The starting design was a nanobody modelled against the bacterial ribonuclease VapC22, which it held mainly through CDR2.

Target sequence: MAGSGVILDTHALLWMDRDDPALGAQARTLIEAAWRSGRVAVSAISFWEVAMLAERGRVVLPEPVTQWRHGWLQAGLEEVPVDGGIALLATQLRDSHRDSADRFIIATAMHRHATLVTADRLILDWPGGLSRQAADV

Starting nanobody: EVQLVESGGGLVQPGGSLTLSCAASGSIASFGMVAWYRQAPGKKRELVAGIIRKNFKLYMDSVKGRFTISRDNAKNSVYLQMNSLRAEDTAVYYCAAKRVYRSVLEYYWGQGTLVTVSS

Folding the sequences together gives this model.
């Protein structure tokens, strides 16, 4: 029986990219299991966020973001596009606050019936129906 | 298209160390994952250690803290440092390189190197 997949939020992807110890043991166990079955994905929005962070000097990548993204896709990370269904689902997340990128990422995880890996307290405490794994535990 | 050749296996006493090497016939820099697998007699092949992308390392639980995977892209090589070896580590060890090409997952495998841990 195939297990459910994992969606990484943007920060969790960056922690995975650096093998950062901030990524906690429970999150690592979940990611490793999903990776063995090819079920680790990100929203396409996460690459936009990484590009914006790099432009603002908040993240330093070892290569241009286009090459960085390509390397992750070649490794087997799935990129989920924001299609119309996900976009409309994101509009239904009225209890989530101002961040549009978070709504797209949450909607992606809900659409895929996947567990969202995140350290964002606002997402972890959101009262909606979302399977969640804290990235830092 | 890429050939992988393992070396460094052999007979070692419990508590000993070995370094396995995997030489590739071509560039492995573009491969998204490199890994070591092992297969003991009568058992299924299992992932021992891997490197996803450049840095993210994963290990099976029984080898954490004892084994270290590394890669050297300039030498087209992958290594497995095995310390504190136990009898249960006895197996044929296989090097693997993995990529997604045109949405298809491709694995390339070596022929294996035998590690025997015995007094």

Numbering is sequential along each chain, and residues are the nanobody's unless labelled as the target's. Ile52 lay against target Trp35 and Trp72, while Arg53 rested on target Gly71, Trp72 and Ala75. Arg53 and Lys54 both formed salt bridges with target Glu63, and Asn55 hydrogen-bonded to the backbone of target Asp17. Phe56 covered target Met16, Asp19 and Leu23, Leu58 met target Glu32, and Val100 in CDR3 paired backbones with target Gln74. All structures and outcomes here were computed, and none was confirmed by experiment.

When Leu58→Ile + Tyr59→Ala was introduced in the first round, predicted binding improved, and the variant became the current lead. Ile58 kept the packing against target Glu32, while Ala59 lost the tyrosine's faint contact with target Arg36. Arg53 gained a hydrogen bond to the backbone of target Trp68, and Phe56 reached target Arg28, so the pair may have helped CDR2 settle.

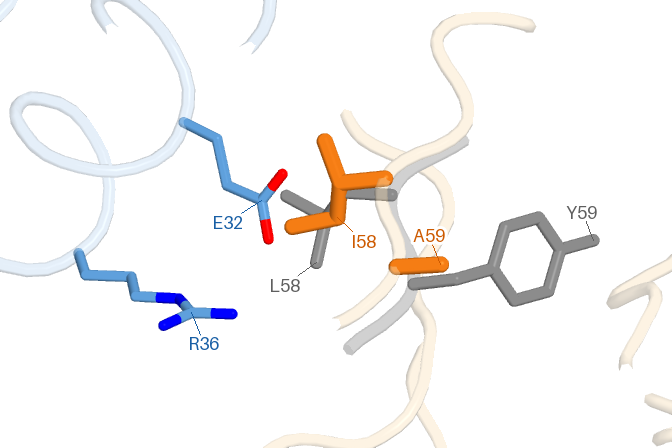
Leu58→Ile + Tyr59→Ala beside target Glu32 and Arg36, with old side chains gray, new ones orange and target residues blue. Only one of the repeated predictions is pictured each time, with dashes for its possible hydrogen bonds; some don't hold up in repeat predictions, and the text doesn't count them.

Ile58→Phe + Leu105→Ala strengthened predicted binding, and both mutations were carried forward. Phe58 offered target Glu32 a broader surface, while position 105 made no lasting contact before or after. Met33 and Lys98 engaged target Arg36, and Arg53 added a salt bridge to target Asp17. These gains apparently outweighed the losses, which included the hydrogen bonds to target Trp68 and Gln74.

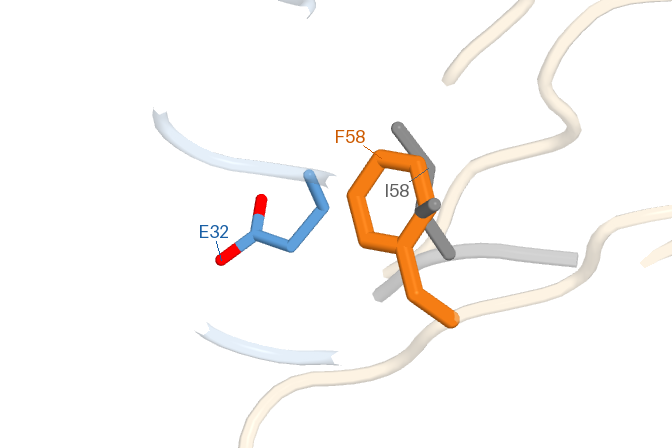
Ile58→Phe beside target Glu32.

According to the prediction, the Gly32→Val + Phe58→Arg variant bound far worse than the current lead. It could not be placed reliably, so only the old contacts offer clues. The Gly32 backbone had hydrogen-bonded to target Trp35, an approach that a branched side chain might obstruct, and arginine replaced the ring lying against target Glu32.

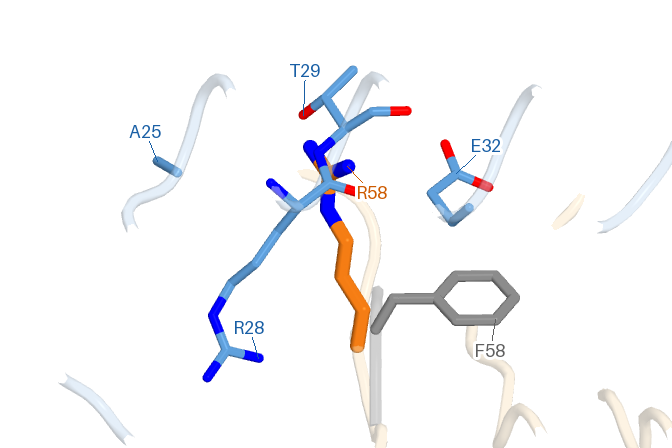
Phe58→Arg laid onto the earlier pose, near target Arg28, Thr29 and Glu32.

With Arg53→Val + Val100→Tyr, the modelled complex seemed far more loosely bound. Val53 packed against target Trp35, Trp72 and Ala75 but could not replace the salt bridges to target Asp17 and Glu63. Tyr100 kept contact with target Gly76 and added Ala75. Lost charge pairing is a plausible cause, although the tyrosine may have contributed.

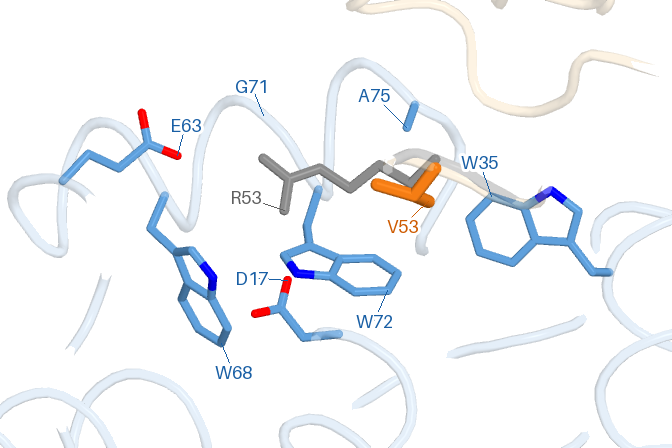
Arg53→Val among target Asp17, Trp35, Glu63, Trp72 and Ala75.

When Phe56→Trp + Tyr107→Leu was introduced, predicted binding declined sharply. Trp56 retained most of the phenylalanine's patch and hydrogen-bonded to target Glu32, while Leu107 lost a glancing contact with target Arg36. Met33 also left that arginine, and Arg53 lost target Asp17 and Ala75. The larger ring may have displaced its neighbours.

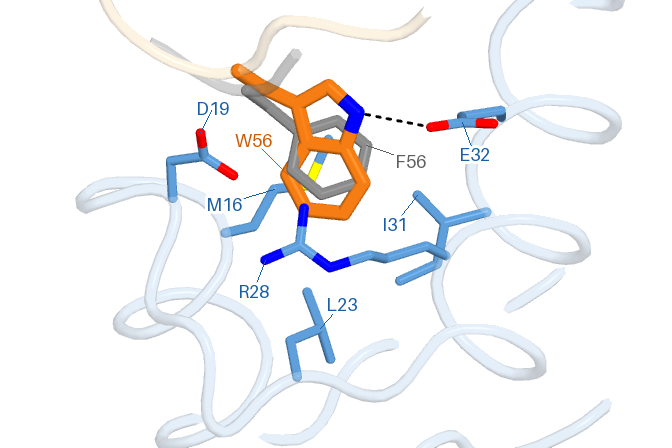
Phe56→Trp among target Met16, Leu23, Arg28 and Glu32.

The effect of Lys98→Leu + Val104→Tyr was to strengthen predicted binding, making this variant the current lead. Lys98 had hydrogen-bonded to the backbone of target Trp35 and Arg36. Leucine instead packed against that arginine, perhaps suiting it better than another positive charge. Tyr104 paired backbones with target Ser37, where valine had made no stable contact. CDR3 engaged more widely too, with Val100 reaching target Trp35 and Arg102 forming a salt bridge with target Glu78.

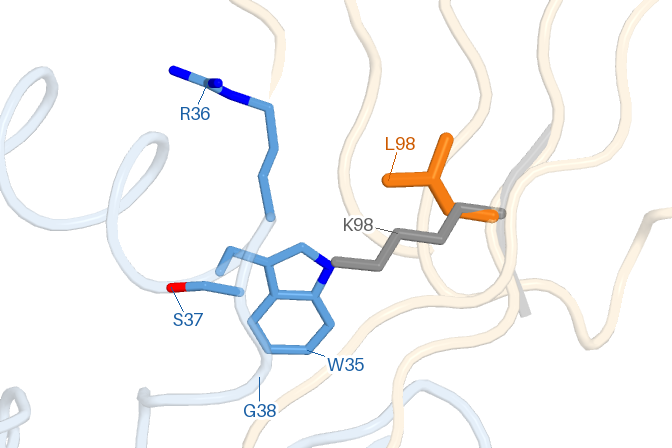
Lys98→Leu beside target Trp35, Arg36, Ser37 and Gly38.

The Ile52→Glu + Asn55→Asp variant was predicted to bind far worse than the current lead, and its placement was uncertain. Ile52 had sat against target Met16, Glu32 and Trp35, and Asn55 had bonded to the backbone of target Asp17. Both mutations would bring negative charge toward acidic residues, so repulsion is a reasonable inference.

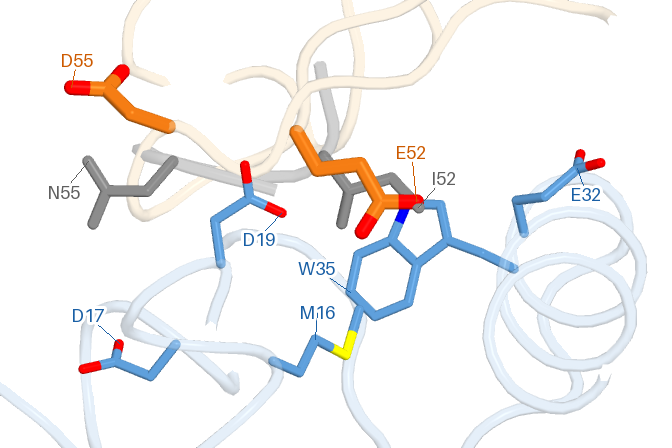
Ile52→Glu + Asn55→Asp laid onto the earlier pose, near target Met16, Asp17, Glu32 and Trp35.

With Val100→Thr + Arg102→Asp, the computed complex seemed more loosely bound. Thr100 held target Trp35 but lost Gly76. Asp102 gave up the salt bridge to target Glu78 and only grazed target Gly38, as might be expected of a charge reversal. Ser103 gained contact with target Arg39, while Gly32 lost its hydrogen bond.

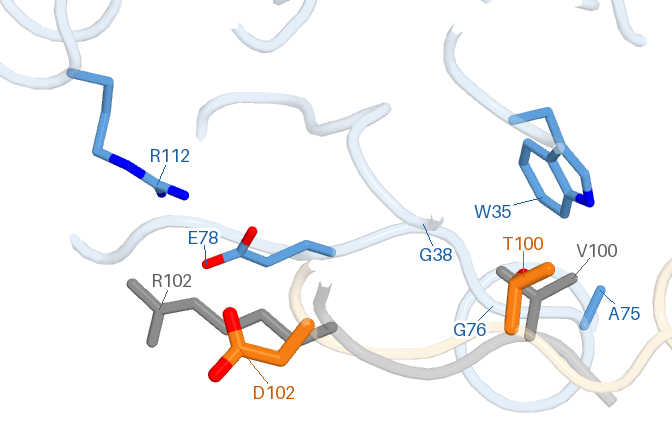
Val100→Thr + Arg102→Asp near target Trp35, Gly38, Gly76 and Glu78.

When Met33→Val + Ser103→Gly was introduced, predicted binding held about steady, and the current lead was retained. Gly103 preserved the backbone pairing with target Gly38, which needs no side chain. Methionine had covered target Trp35 and Arg36, whereas the shorter valine merely brushed the tryptophan. The Gly32 hydrogen bond and the contact between framework Leu47 and target Arg36 also disappeared, at little apparent cost.

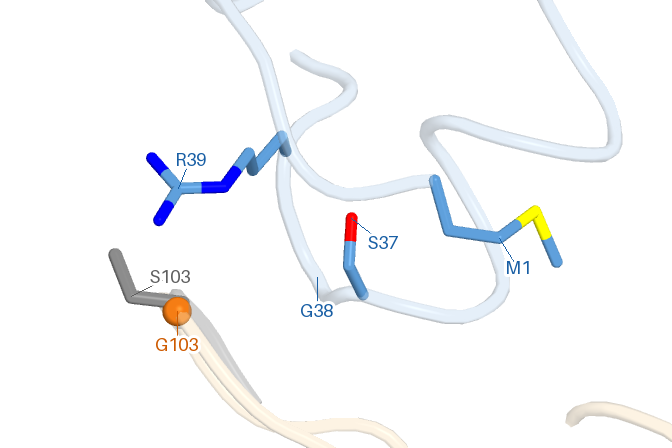
Ser103→Gly beside target Ser37, Gly38 and Arg39.

Met33→Phe + Tyr104→Val greatly weakened predicted binding. Phe33 kept target Arg36 but lost Trp35, and Val100 also left that tryptophan. Val104 and Ser103 no longer paired backbones with target Ser37 and Gly38. Tyrosine may help shape the loop for those bonds, but this round could not separate its removal from the rigid ring added at position 33.

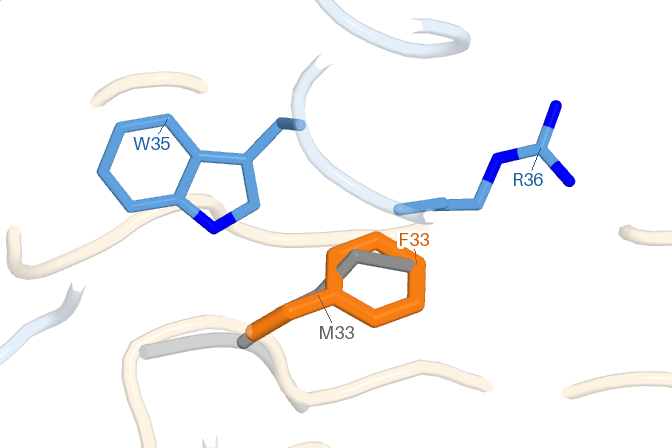
Met33→Phe beside target Trp35 and Arg36.

According to the prediction, the Gly32→Asp + Ile52→Pro variant bound far worse than the current lead. No dependable binding arrangement emerged. Both original residues had contacted target Trp35. Aspartate would add bulk and charge there, while proline could distort the CDR2 backbone and remove the isoleucine's packing.

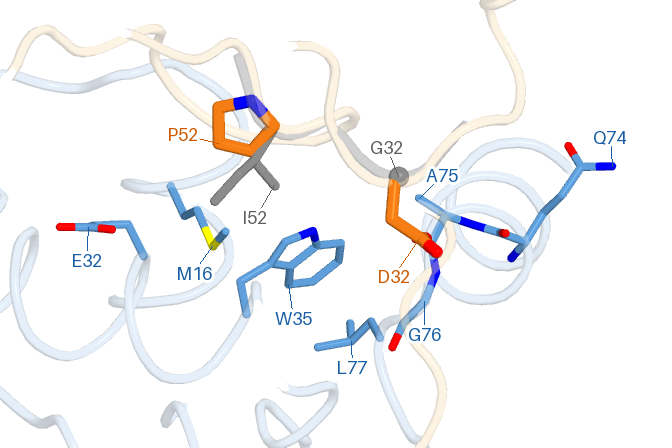
Gly32→Asp + Ile52→Pro laid onto the earlier pose, near target Met16, Glu32, Trp35 and Ala75.

With Asn55→His + Val100→Lys, the modelled complex seemed much more loosely bound. His55 lost the backbone hydrogen bond and only skimmed target Asp17, Arg18 and Asp19. Lys100 traded packing against target Trp35 for a bond to the backbone of target Gly38, and Arg102 parted from target Glu78. Disruption in either loop could account for the decline.

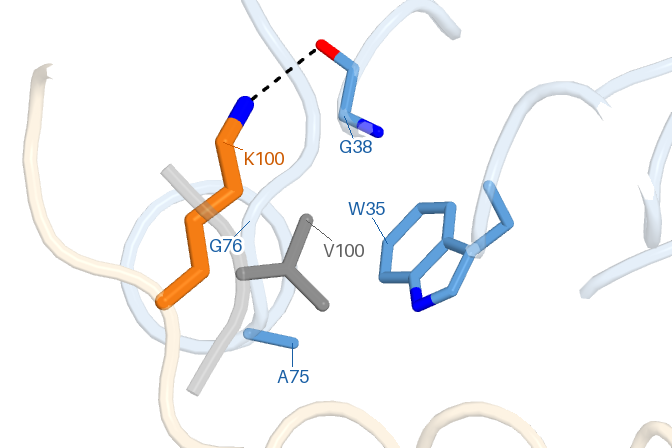
Val100→Lys among target Trp35, Gly38, Ala75 and Gly76.

When Arg53→Phe + Phe56→Gln was introduced, predicted binding fell steeply. The nanobody shifted, and Phe53, lacking the arginine's salt bridges, lay against target Met16, Ile31, Glu32, Trp35 and Trp72. Gln56 bonded to the backbone of target Met16 but abandoned target Leu23 and Arg28. Lys54 picked up target Asp17, yet the rearranged contacts were apparently a poor substitute for the original charge pairing and aromatic packing.

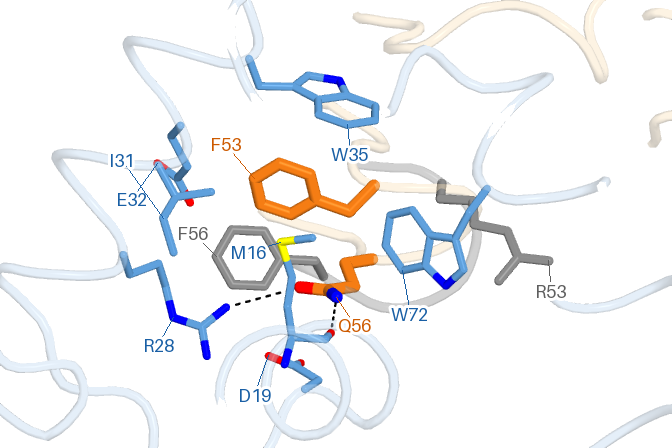
Arg53→Phe + Phe56→Gln among target Met16, Asp19, Trp35 and Trp72.

Ser30→Tyr + Ile52→Leu weakened predicted binding. Tyr30 still met target Gln74, and Leu52 still met target Met16, Glu32 and Trp35. The contacts do not explain the decline, though side-chain shape may matter even when the partners stay the same.

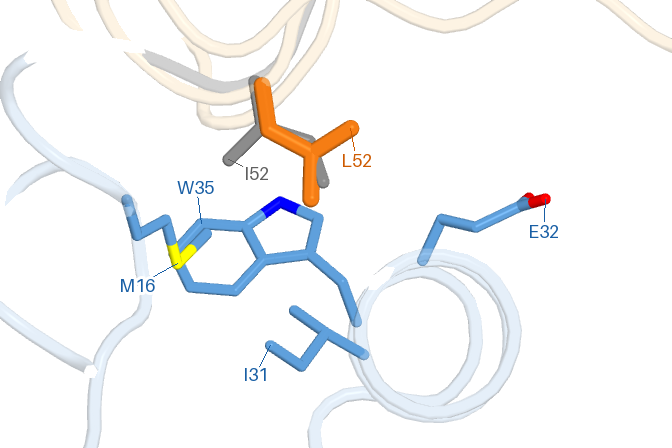
Ile52→Leu among target Met16, Ile31, Glu32 and Trp35.

The Phe58→Ile + Tyr104→Val variant was predicted to bind far worse than the current lead. Ile58 remained against target Glu32, but Val104 lost the backbone pairing with target Ser37. The nanobody shifted, taking Gly32 and Met33 off target Trp35, and Met33 off target Arg36 as well. A new salt bridge from Lys64 to target Glu32 apparently did not compensate.

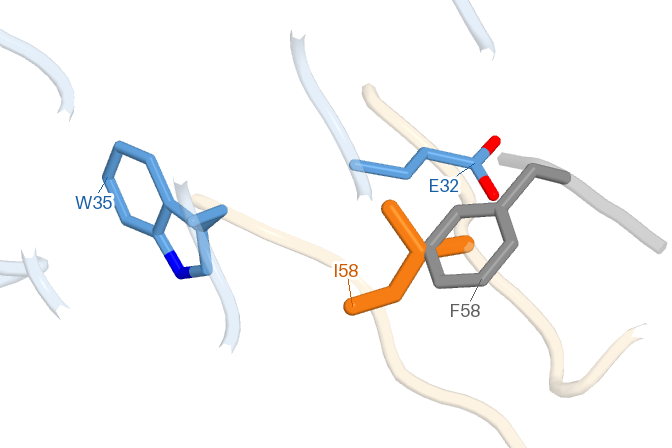
Phe58→Ile beside target Glu32 and Trp35.

With Phe58→Asn + Leu98→Phe, the computed complex seemed more loosely bound. Asn58 replaced ring packing with a hydrogen bond to target Glu32, which Met33 and Leu47 now also touched. Phe98, despite its size, lost the leucine's contact with target Arg36. Reduced packing at either position may have been responsible.

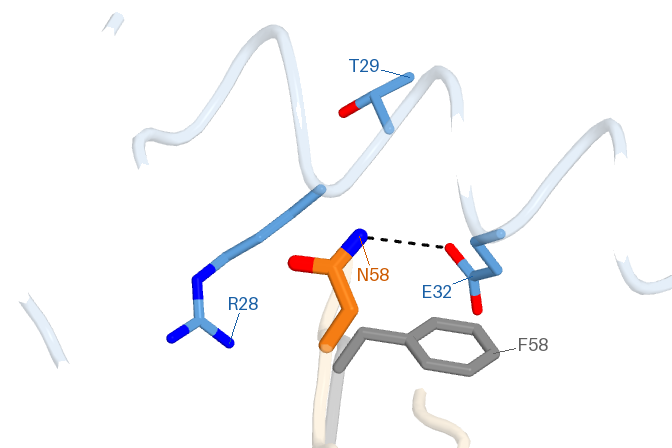
Phe58→Asn near target Arg28, Thr29 and Glu32.

When Phe58→Ile + Arg102→Asp was introduced, predicted binding declined. Ile58 kept target Glu32, while Asp102 lost target Glu78 and found no lasting partner. The nanobody shifted and lost the same CDR1 contacts as with Phe58→Ile + Tyr104→Val. This recurrence suggests that the ring helps set the orientation, although neither round tested it alone.

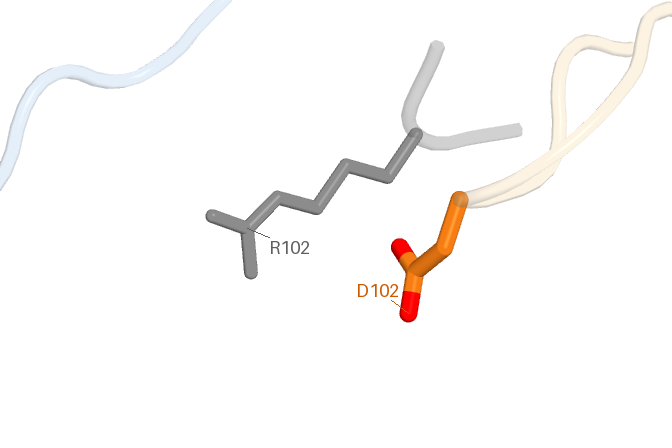
Arg102→Asp with the old nanobody laid onto the new pose and no target residue close enough to be drawn.

The best design overall came from the sixth round and was predicted to bind far better than the start, from which it differed by Leu58→Phe + Tyr59→Ala + Lys98→Leu + Val104→Tyr + Leu105→Ala.

Final nanobody: EVQLVESGGGLVQPGGSLTLSCAASGSIASFGMVAWYRQAPGKKRELVAGIIRKNFKFAMDSVKGRFTISRDNAKNSVYLQMNSLRAEDTAVYYCAALRVYRSYAEYYWGQGTLVTVSS

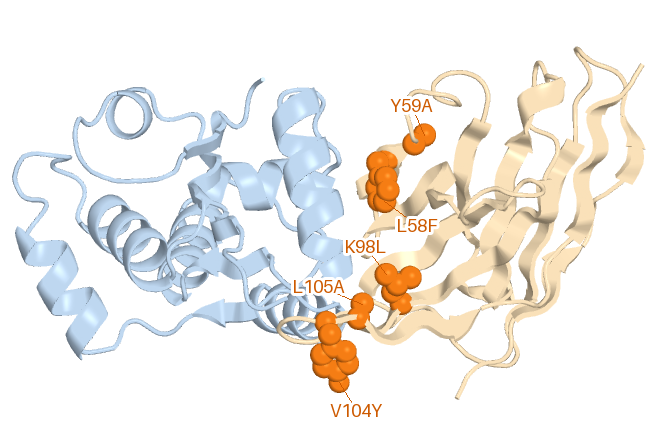
The whole final complex, with the target pale blue, the nanobody pale orange and side chains that differ from the start as orange spheres.

Because mutations came in pairs, preferences at single positions remain inferences. In CDR2, the predictions favor positive Arg53 and Lys54 facing the target's acidic Asp17 and Glu63, and a small, neutral hydrogen-bonding residue at 55. They also favor closely fitted nonpolar side chains: isoleucine at 52 against target Met16 and Trp35, phenylalanine at 56 over target Met16, Leu23 and Arg28, and phenylalanine at 58 against target Glu32.

Along target Trp35 to Gly38, the predictions favor glycine at 32, leucine at 98, valine at 100 and tyrosine at 104, with the backbone at 103 and 104 paired to the target's. Arginine at 102 extends that hold to target Glu78. Smaller residues at 33 and 103 were tolerated together. The predictions argue against acidic residues at 32, 52, 55 or 102, against removing the charge at 53, and against extra bulk at 33, 56, 98 or 100. Variants that gained a side-chain hydrogen bond at 56, 58 or 100 all fared worse, so the favored binder keeps its nonpolar packing at those positions.